A binder for the DUF2325 domain-containing protein from Blautia faces a mixed chemical problem. The site combines a strand, whose backbone offers hydrogen bonds, with greasy side chains and scattered charges. Covering the greasy parts means also accommodating the charges beside them.

The target: MSIVIIIGGNERMVTRYENLCENYGCKAKVFVKEHGSIKKKMGCPDLLLMFTNTVSHKMVMNASQEAKRNKIPIVRIHRASTAALQSVLEDIKGGVIHA

The starting nanobody: EVQLVESGGGLVQPGGSLRLSCAASGRSISSYTMAWFRQAPGQEREFVAGIFANGRLTLYADSVRGRFTNSRDNSKNTLYLQMNSLRAEDTAVYYCAADDSIGFVNDLATGEFDYWGQGTLVTVSS

Predicted complex (target, then binder):
Amino acid sequence: MSIVIIIGGNERMVTRYENLCENYGCKAKVFVKEHGSIKKKMGCPDLLLMFTNTVSHKMVMNASQEAKRNKIPIVRIHRASTAALQSVLEDIKGGVIHA
Amino acid sequence: EVQLVESGGGLVQPGGSLRLSCAASGRSISSYTMAWFRQAPGQEREFVAGIFANGRLTLYADSVRGRFTNSRDNSKNTLYLQMNSLRAEDTAVYYCAADDSIGFVNDLATGEFDYWGQGTLVTVSS
């Protein structure tokens, strides 16, 4: 089971993010809003996903710096939709990057 | 600071295989996001395959997925590219690249790597 951190998104969608990730063999840990303990709760995930249209620049910078320190790859997703999340999960599972 | 030296290039027939090596010195490759790029004459350099520093995510250009395998051996401080089912369009100089600040998946293909090898030529004759 891969561990995925999700930053941002909609609070009402958290369960749907979690269920979608489970369909791809991933356990999601979702932080919708700025959380003072995100550094302590991040752990060693396999991947960090950010819904960039829903998070502050400060939150993006802080999460990115912590992920870089721990060598965790980061995906930026522009819109906080399940379709966008599914598309990213499919690409990651397929081992492809669209250039 | 890391130094990268590619080897394993050569002349091969269509449908053949080659294994490229990128030997690193100076620092452990476990600290770096690493990638292979290639450049054919008259073309822009293009992303081939990348692996993030944690070793858990490897991604490929769509044109090589299923034919090429990117891997690394931390104990030998070496990155490998196994190239199978080679085609004439795979002819290029192949470069190994490393960077300790690339963490975004979308940035793998941009070629904004700090450290580069000298390249090794792969020719697929037809």
């Amino acid at each position: 089971m891969s561990i995925v951190i999700i930053i941002g998104g909609n609070e009402r969608m958290v369960t749907r993010y979690e269920n979608l990730c489970e369909n791809y063999g991933c356990k999601a840990k979702v932080f919708v809003k700025e959380h003072g303990s995100i550094k302590k709760k991040m752990g060693c995930p396999d991947l960090l996903l950010m819904f960039t249209n829903t998070v502050s620049h400060k939150m993006v910078m802080n999460a990115s710096q912590e992920a870089k320190r721990n060598k965790i790859p980061i995906v930026r997703i522009h819109r906080a939709s399940t379709a966008a999340l599914q598309s990213v999960l499919e690409d990651i599972k397929g081992g492809v990057i669209h250039a | 600071e890391v130094q990268l030296v590619e080897s394993g290039g050569g002349l091969v027939q269509p449908g053949g295989s080659l294994r490229l090596s990128c030997a690193a010195s100076g620092r452990s490759i476990s600290s770096y996001t690493m990638a292979w790029f290639r450049q054919a004459p008259g073309q822009e350099r293009e992303f081939v395959a990348g692996i993030f520093a944690n070793g858990r995510l490897t991604l490929y250009a769509d044109s090589v997925r299923g034919r090429f395998t990117n891997s690394r051996d931390n104990s030998k401080n070496t990155l490998y590219l196994q190239m199978n089912s080679l085609r004439a369009e795979d002819t290029a100089v192949y470069y190994c690249a490393a960077d300790d600040s690339i963490g975004f998946v979308n940035d793998l293909a941009t070629g904004e790597f700090d450290y580069w090898g000298q390249g090794t030529l792969v020719t697929v004759s037809s």

Numbering runs sequentially along each chain, without an antibody scheme. Every structure and outcome here is a model's prediction, untested at the bench. Each variant is built on the baseline, the best design so far, and compared with it.

## L57Y and L108V

Problem: The binder's Leu57, in CDR2, rests on target Pro73 and Ile92, and its Leu108, in CDR3, on target Ile97. In which direction do L57Y and L108V together push predicted binding?

Solution: Sharply downward. No reliable pose emerges. Tyrosine may crowd one hydrophobic contact or valine fall short of the other, but the pair cannot be separated.

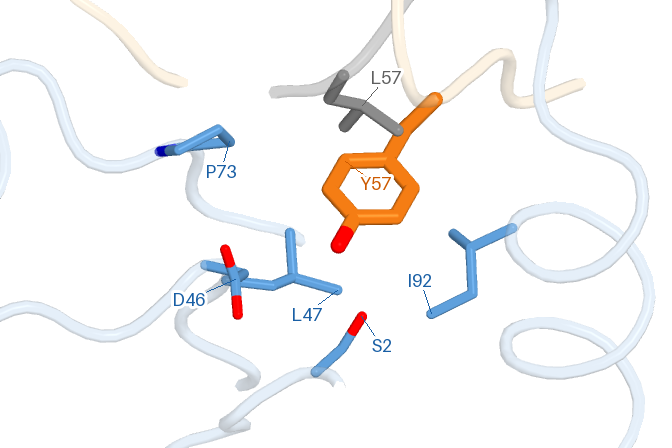
L57Y near target Pro73 and Ile92, with the old side chain gray, the new one orange and target residues blue. In every panel, a dashed line is a polar contact in that particular model; a bond that most other predictions lack is treated as absent in the text.

## A53N

Problem: Ala53 in CDR2 lies against target Lys71. Suppose we swap in A53N. Would that be an upgrade for predicted binding?

Solution: No, a major downgrade, with no trustworthy pose. Perhaps a spot that suits a methyl group has no room for a polar amide.

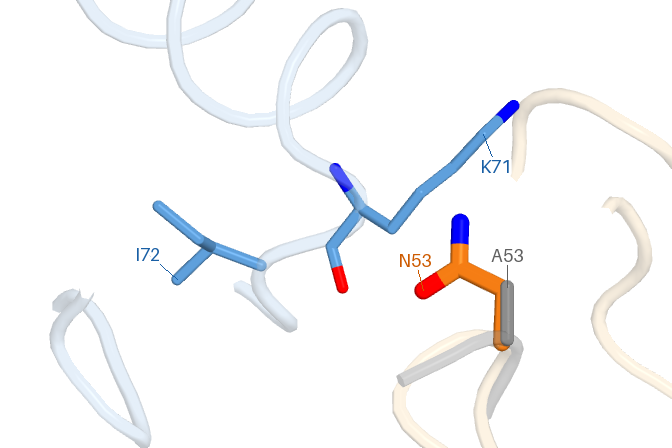
A53N laid onto the baseline pose, beside target Lys71 and Ile72.

## N54D

Problem: CDR2's Asn54 hydrogen-bonds to the backbone of target Lys71 and touches target Lys71 and Pro73. Is the N54D variant expected to bind worse?

Solution: Yes, far worse, and its placement is uncertain. Aspartate keeps the shape but cannot donate a side-chain hydrogen bond, and its charge may be unwelcome near target Asp46.

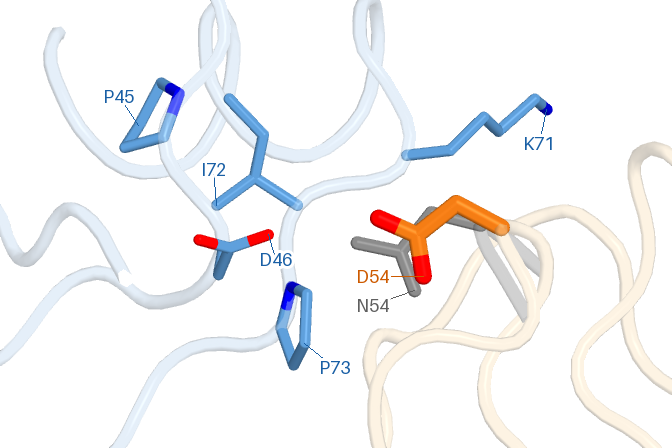
N54D laid onto the baseline pose, near target Asp46, Lys71 and Pro73.

## F104W and V105T

Problem: In CDR3, Phe104 leans on target Ile74 and Arg76. Val105 pairs its backbone with target Ile74 and touches target Val75. Which way do F104W and V105T move predicted binding?

Solution: Steeply down, with no convincing complex. Threonine's hydroxyl could be costly in a greasy spot, though this variant cannot clear the larger ring of blame.

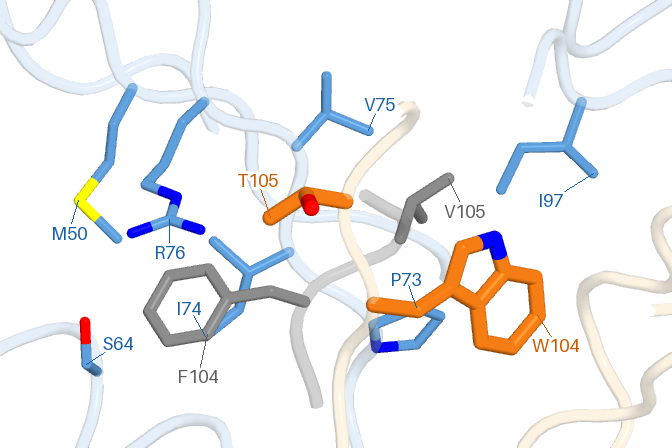
F104W and V105T laid onto the baseline pose, along target Ile74, Val75 and Arg76.

## G103F

Problem: Gly103 in CDR3 makes a backbone hydrogen bond with target Ile74. Would swapping in G103F be an upgrade for modelled binding?

Solution: Yes, an upgrade, and it enters the baseline. The backbone bond survives and the ring settles against target Lys68 and Lys71, although the binder's Ser31 loses its hydrogen bond to the latter. Lysine has a long hydrocarbon stem, which probably gives the ring a useful surface to cover.

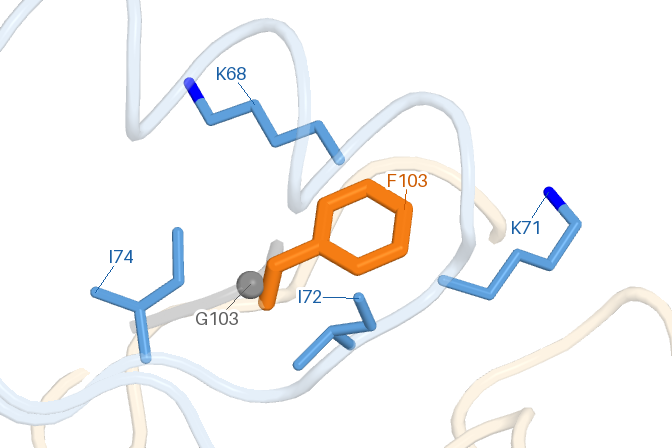
G103F beside target Lys68, Lys71 and Ile74.

## S30D

Problem: Ser30 in CDR1 only grazes target Lys71. Is the S30D variant predicted to bind worse?

Solution: No, about equally, so serine stays. Asp30 gains a backbone hydrogen bond to target Lys71, while the binder's Leu108 slips off target Ile97. No salt bridge forms, so the added charge seems to buy little.

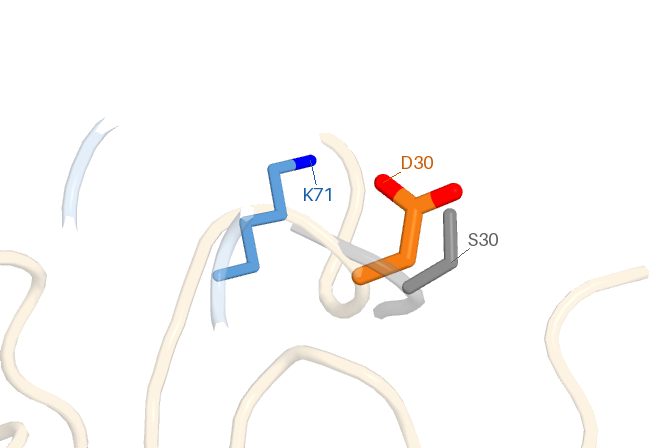
S30D next to target Lys71.

## A109I

Problem: CDR3's Ala109 hardly reaches target Ile97. In which direction does A109I push predicted binding?

Solution: Upward, and the baseline takes it on. Ile109 covers target Ile97 and Ala99, while neighbouring Leu108 gives up its own contact with target Ile97. The larger, branched side chain appears to fit this hydrophobic stretch better.

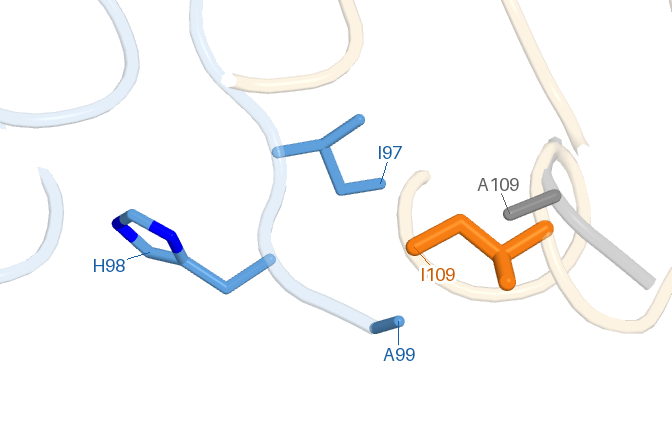
A109I with target Ile97, His98 and Ala99.

## F52M

Problem: Phe52 in CDR2 sits on target Pro73. Suppose we try F52M. Is that an upgrade in predicted binding?

Solution: No, a downgrade. Methionine still touches the proline, and the binder's Asp107 forms a salt bridge with target Arg76. However, Asn54 loses its bond to target Lys71 and Val105 its contact with target Ile97. A flat ring may seat the proline better than a flexible chain does.

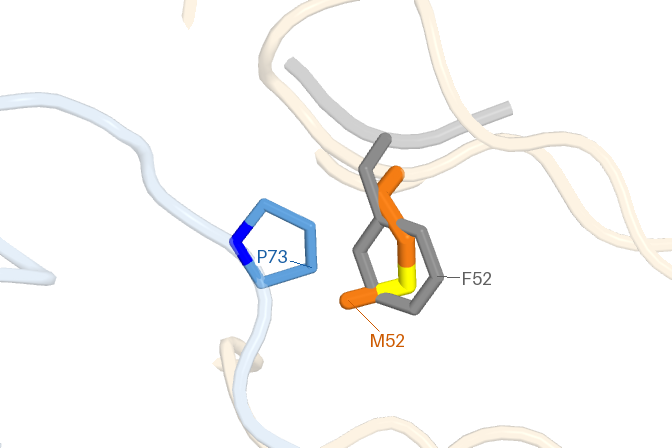
F52M against target Pro73.

## F104R

Problem: The binder's Phe104 lies across target Ile74 and Arg76. Is the F104R variant expected to bind worse?

Solution: Yes, much worse. The new arginine lands close to target Arg76. Trading an aromatic contact for repulsion between positive charges is the likely cause.

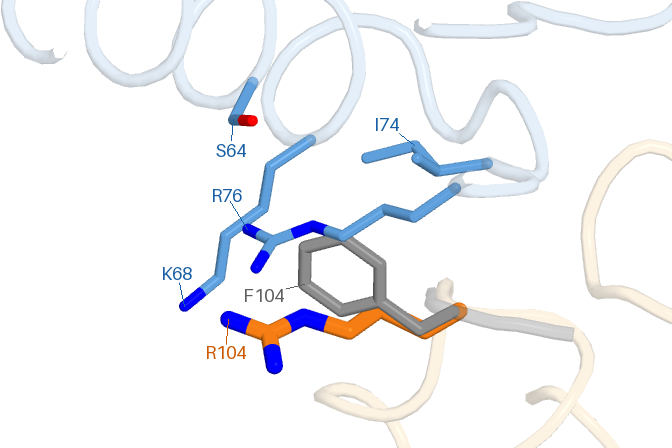
F104R near target Lys68, Ile74 and Arg76.

## L59K and V105I

Problem: CDR2's Leu59 touches target Ile92, Gly95 and Ile97. Val105 bonds to the backbone of target Ile74 and touches target Val75 and Ile97. Where do L59K and V105I send predicted binding?

Solution: Far downward. Lys59 forms a salt bridge with target Asp91, and Ile105 keeps the backbone bond while touching target Leu47 and Val75. But the pose shifts: the binder's Phe47 leaves target Ile97, and its Asn54 and Tyr60 lose hydrogen bonds to target Lys71 and Gly95. Whichever replacement drives this, the new contacts apparently cannot repay the losses.

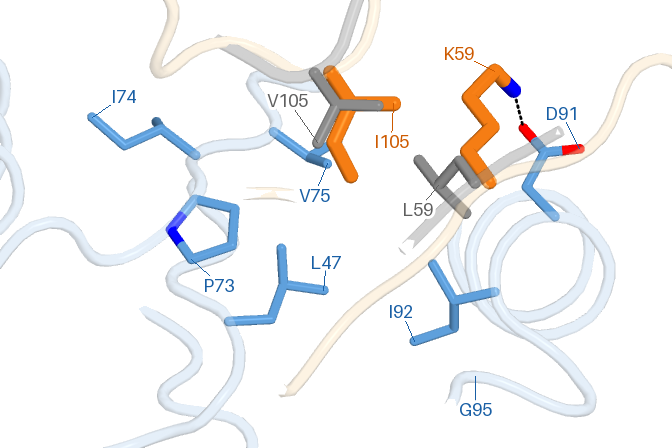
L59K and V105I among target Leu47, Val75, Asp91 and Ile92.

## N54Q

Problem: The binder's Asn54 touches target Lys71 and bonds to its backbone. Would N54Q be an upgrade for computed binding?

Solution: No, more of a wash, and the baseline stands. Gln54 keeps the contact but loses the bond. The binder's Arg56 trades its salt bridge with target Asp46 for hydrogen bonds to the backbone of target Asn70 and Lys71, which may compensate.

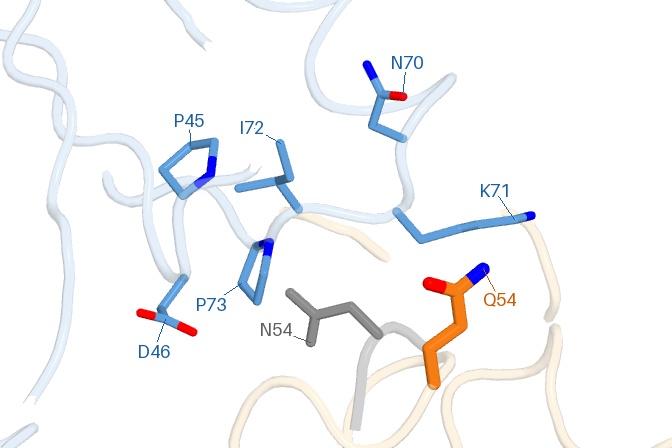
N54Q near target Asp46, Asn70 and Lys71.

## L108P

Problem: The binder's Leu108 now only brushes target Ile97. Is the L108P variant predicted to bind worse?

Solution: Yes, far worse, with no dependable pose. So faint a contact cannot explain that. Proline restricts the backbone and removes its amide hydrogen, so it may distort CDR3.

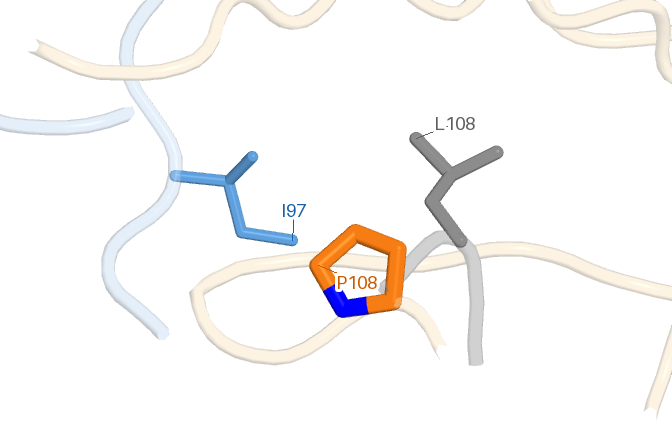
L108P laid onto the baseline pose, near target Ile97.

## R56I and F104W

Problem: CDR2's Arg56 forms a salt bridge with target Asp46, and Phe104 contacts target Ile74 and Arg76. In which direction do R56I and F104W push modelled binding?

Solution: Nowhere much, and neither is kept. Ile56 touches target Asp46 without a salt bridge, while Trp104 keeps the old contacts and adds target Met50 and Val60. The binder's Asn54 switches its backbone partner from target Lys71 to Asp46, and its Leu57 and Leu59 leave target Ile92. Gains may offset losses. Tryptophan can fit here, which casts suspicion on V105T in the earlier pairing, though the baseline has since changed.

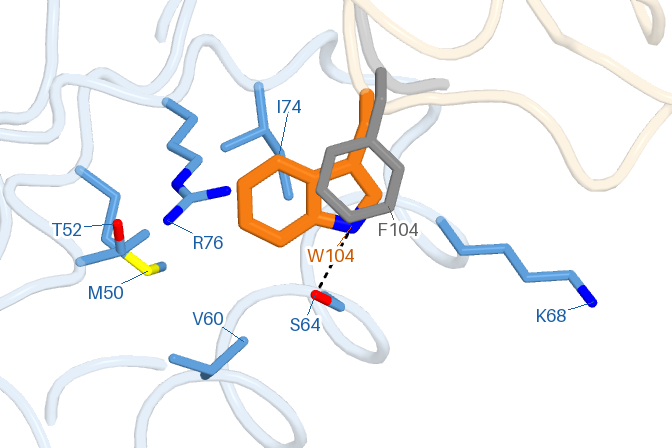
F104W among target Met50, Val60, Ile74 and Arg76.

## N54W and F103G

Problem: The binder's Asn54 bonds to the backbone of target Lys71. Its Phe103 covers target Lys68 and Lys71 and pairs with the backbone of target Ile74. Suppose we swap in N54W and F103G. Does predicted binding get an upgrade?

Solution: No, a severe downgrade. Trp54 touches target Lys71 without the hydrogen bond, Gly103 keeps only its backbone pairing, and the Arg56 salt bridge to target Asp46 breaks. Removing a ring that helped earlier probably hurts, and the bulky tryptophan may add to the damage.

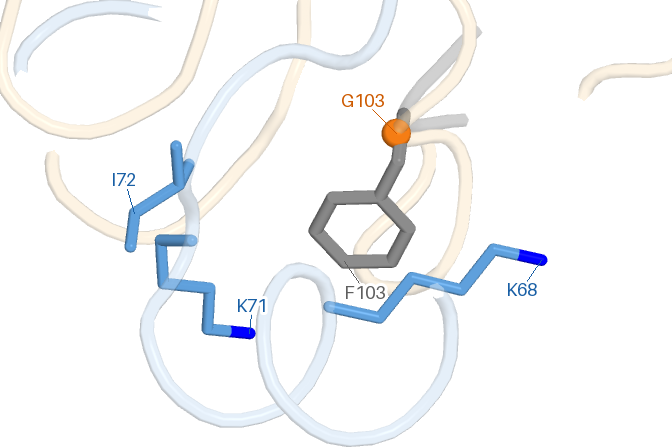
F103G beside target Lys68, Lys71 and Ile72.

## R56K and N106Y

Problem: The binder's Arg56 pairs with target Asp46, while CDR3's Asn106 barely meets target Ile97 and His98. With R56K and N106Y, is the variant expected to bind worse?

Solution: No, better, and both join the baseline. Lys56 preserves the salt bridge. Tyr106 lies on target Val75 and Ile97 and hydrogen-bonds to target Asp91, while the binder's Val105 trades target Ile97 for Ile92. A ring with a polar tip suits a greasy patch edged by an acid, although neither replacement is tried alone.

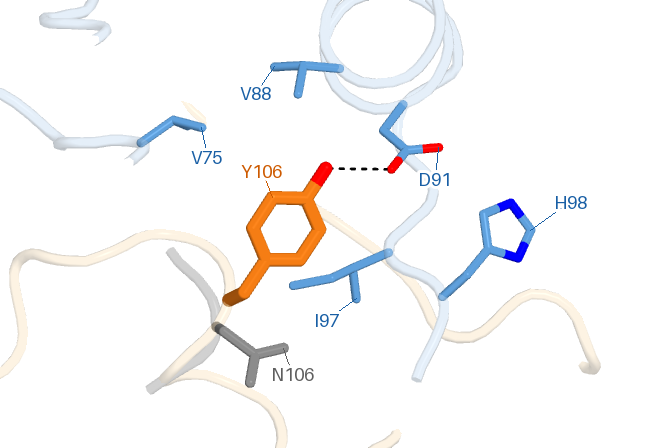
N106Y with target Val75, Asp91 and Ile97.

## N54Y

Problem: The binder's Asn54 still touches target Lys71 and bonds to its backbone. Which way does N54Y push predicted binding?

Solution: Strongly downward. Tyr54 keeps the contact without the bond, and the binder's Phe47, Val105 and Tyr106 lose contacts with target Ile97, Ile92 and Val75, respectively. Glutamine loses the same bond at no evident cost, so the ring's bulk may be what unsettles the interface.

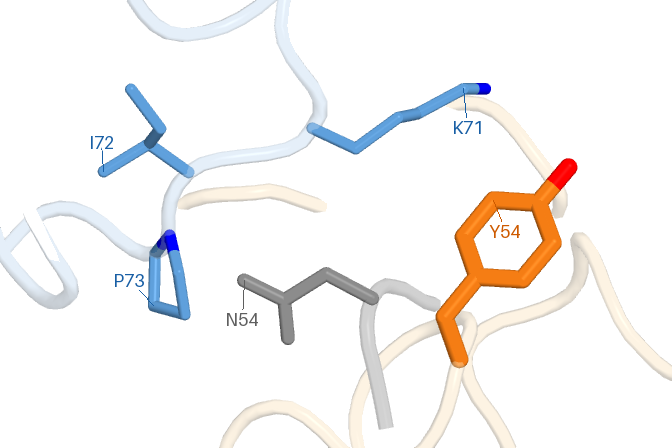
N54Y near target Lys71, Ile72 and Pro73.

## F103E

Problem: The binder's Phe103 rests on target Lys68 and pairs its backbone with target Ile74. Would F103E be an upgrade for predicted binding?

Solution: No, a large downgrade. Glu103 keeps the backbone bond and touches both residues but forms no salt bridge, and neighbouring Phe104 loses contact with target Lys68. Despite the lysines nearby, this spot seems to reward nonpolar cover over opposite charge.

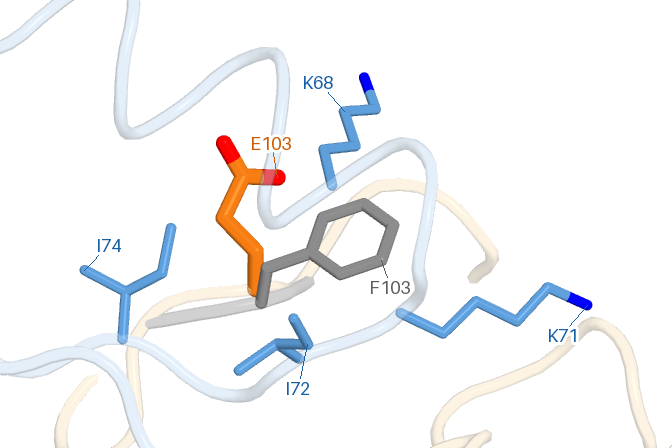
F103E beside target Lys68, Lys71 and Ile74.

## L59I

Problem: The binder's Leu59 contacts target Ile92, Gly95 and Ile97. Is the L59I variant predicted to bind worse?

Solution: Yes, worse, so leucine stays. Ile59 holds both target isoleucines but leaves target Gly95, which the binder's Tyr60 now rests against, and Val105 loses target Ile92. Branching closer to the backbone probably fits this surface less well.

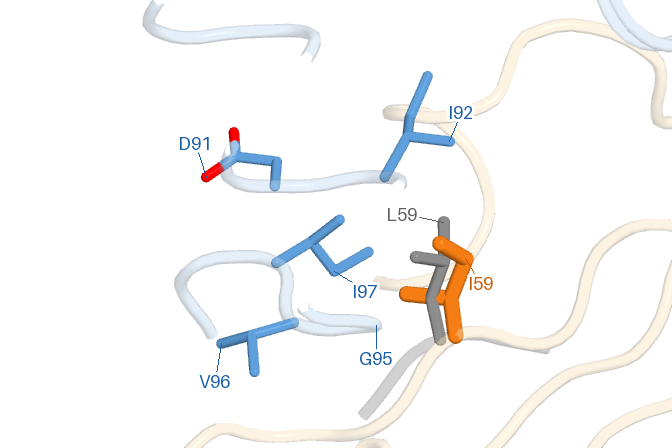
L59I with target Ile92, Gly95 and Ile97.

## What this target wants

The best design carries R56K, G103F, N106Y and A109I. It is predicted to bind far better than the starting nanobody, with a confidently modelled interface.

Its sequence: EVQLVESGGGLVQPGGSLRLSCAASGRSISSYTMAWFRQAPGQEREFVAGIFANGKLTLYADSVRGRFTNSRDNSKNTLYLQMNSLRAEDTAVYYCAADDSIFFVYDLITGEFDYWGQGTLVTVSS

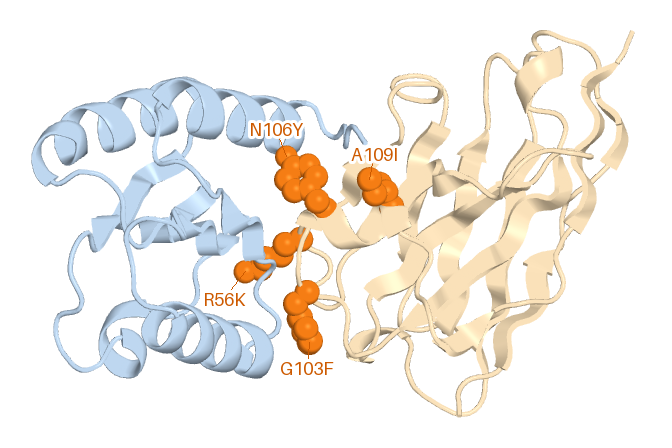
The whole final complex, with the target pale blue, the binder pale orange and side chains that differ from the start as orange spheres.

The predictions favor a scaffold of backbone hydrogen bonds, from binder positions 103 and 105 to target Ile74 and from Tyr60 to target Gly95 and Ile97, surrounded by well-fitted hydrophobic side chains. In CDR3, that means phenylalanine at 103 over target Lys68, an aromatic ring at 104 beside target Arg76, valine at 105 and isoleucine at 109. Tyrosine at 106 looks well suited to bridging target Val75, Ile97 and Asp91, though its gain is shared with R56K.

In CDR2, they favor phenylalanine at 52 on target Pro73, a small residue at 53, a neutral amide at 54 and leucines at 57 and 59. A positive residue at 56 complements target Asp46, though that salt bridge may be dispensable.

They disfavor an acid or a large ring at 54, asparagine at 53, glutamate at 103, arginine at 104 and proline at 108. Even conservative replacements at 52 and 59 lower predicted binding, so side-chain shape deserves as much attention as hydrophobicity.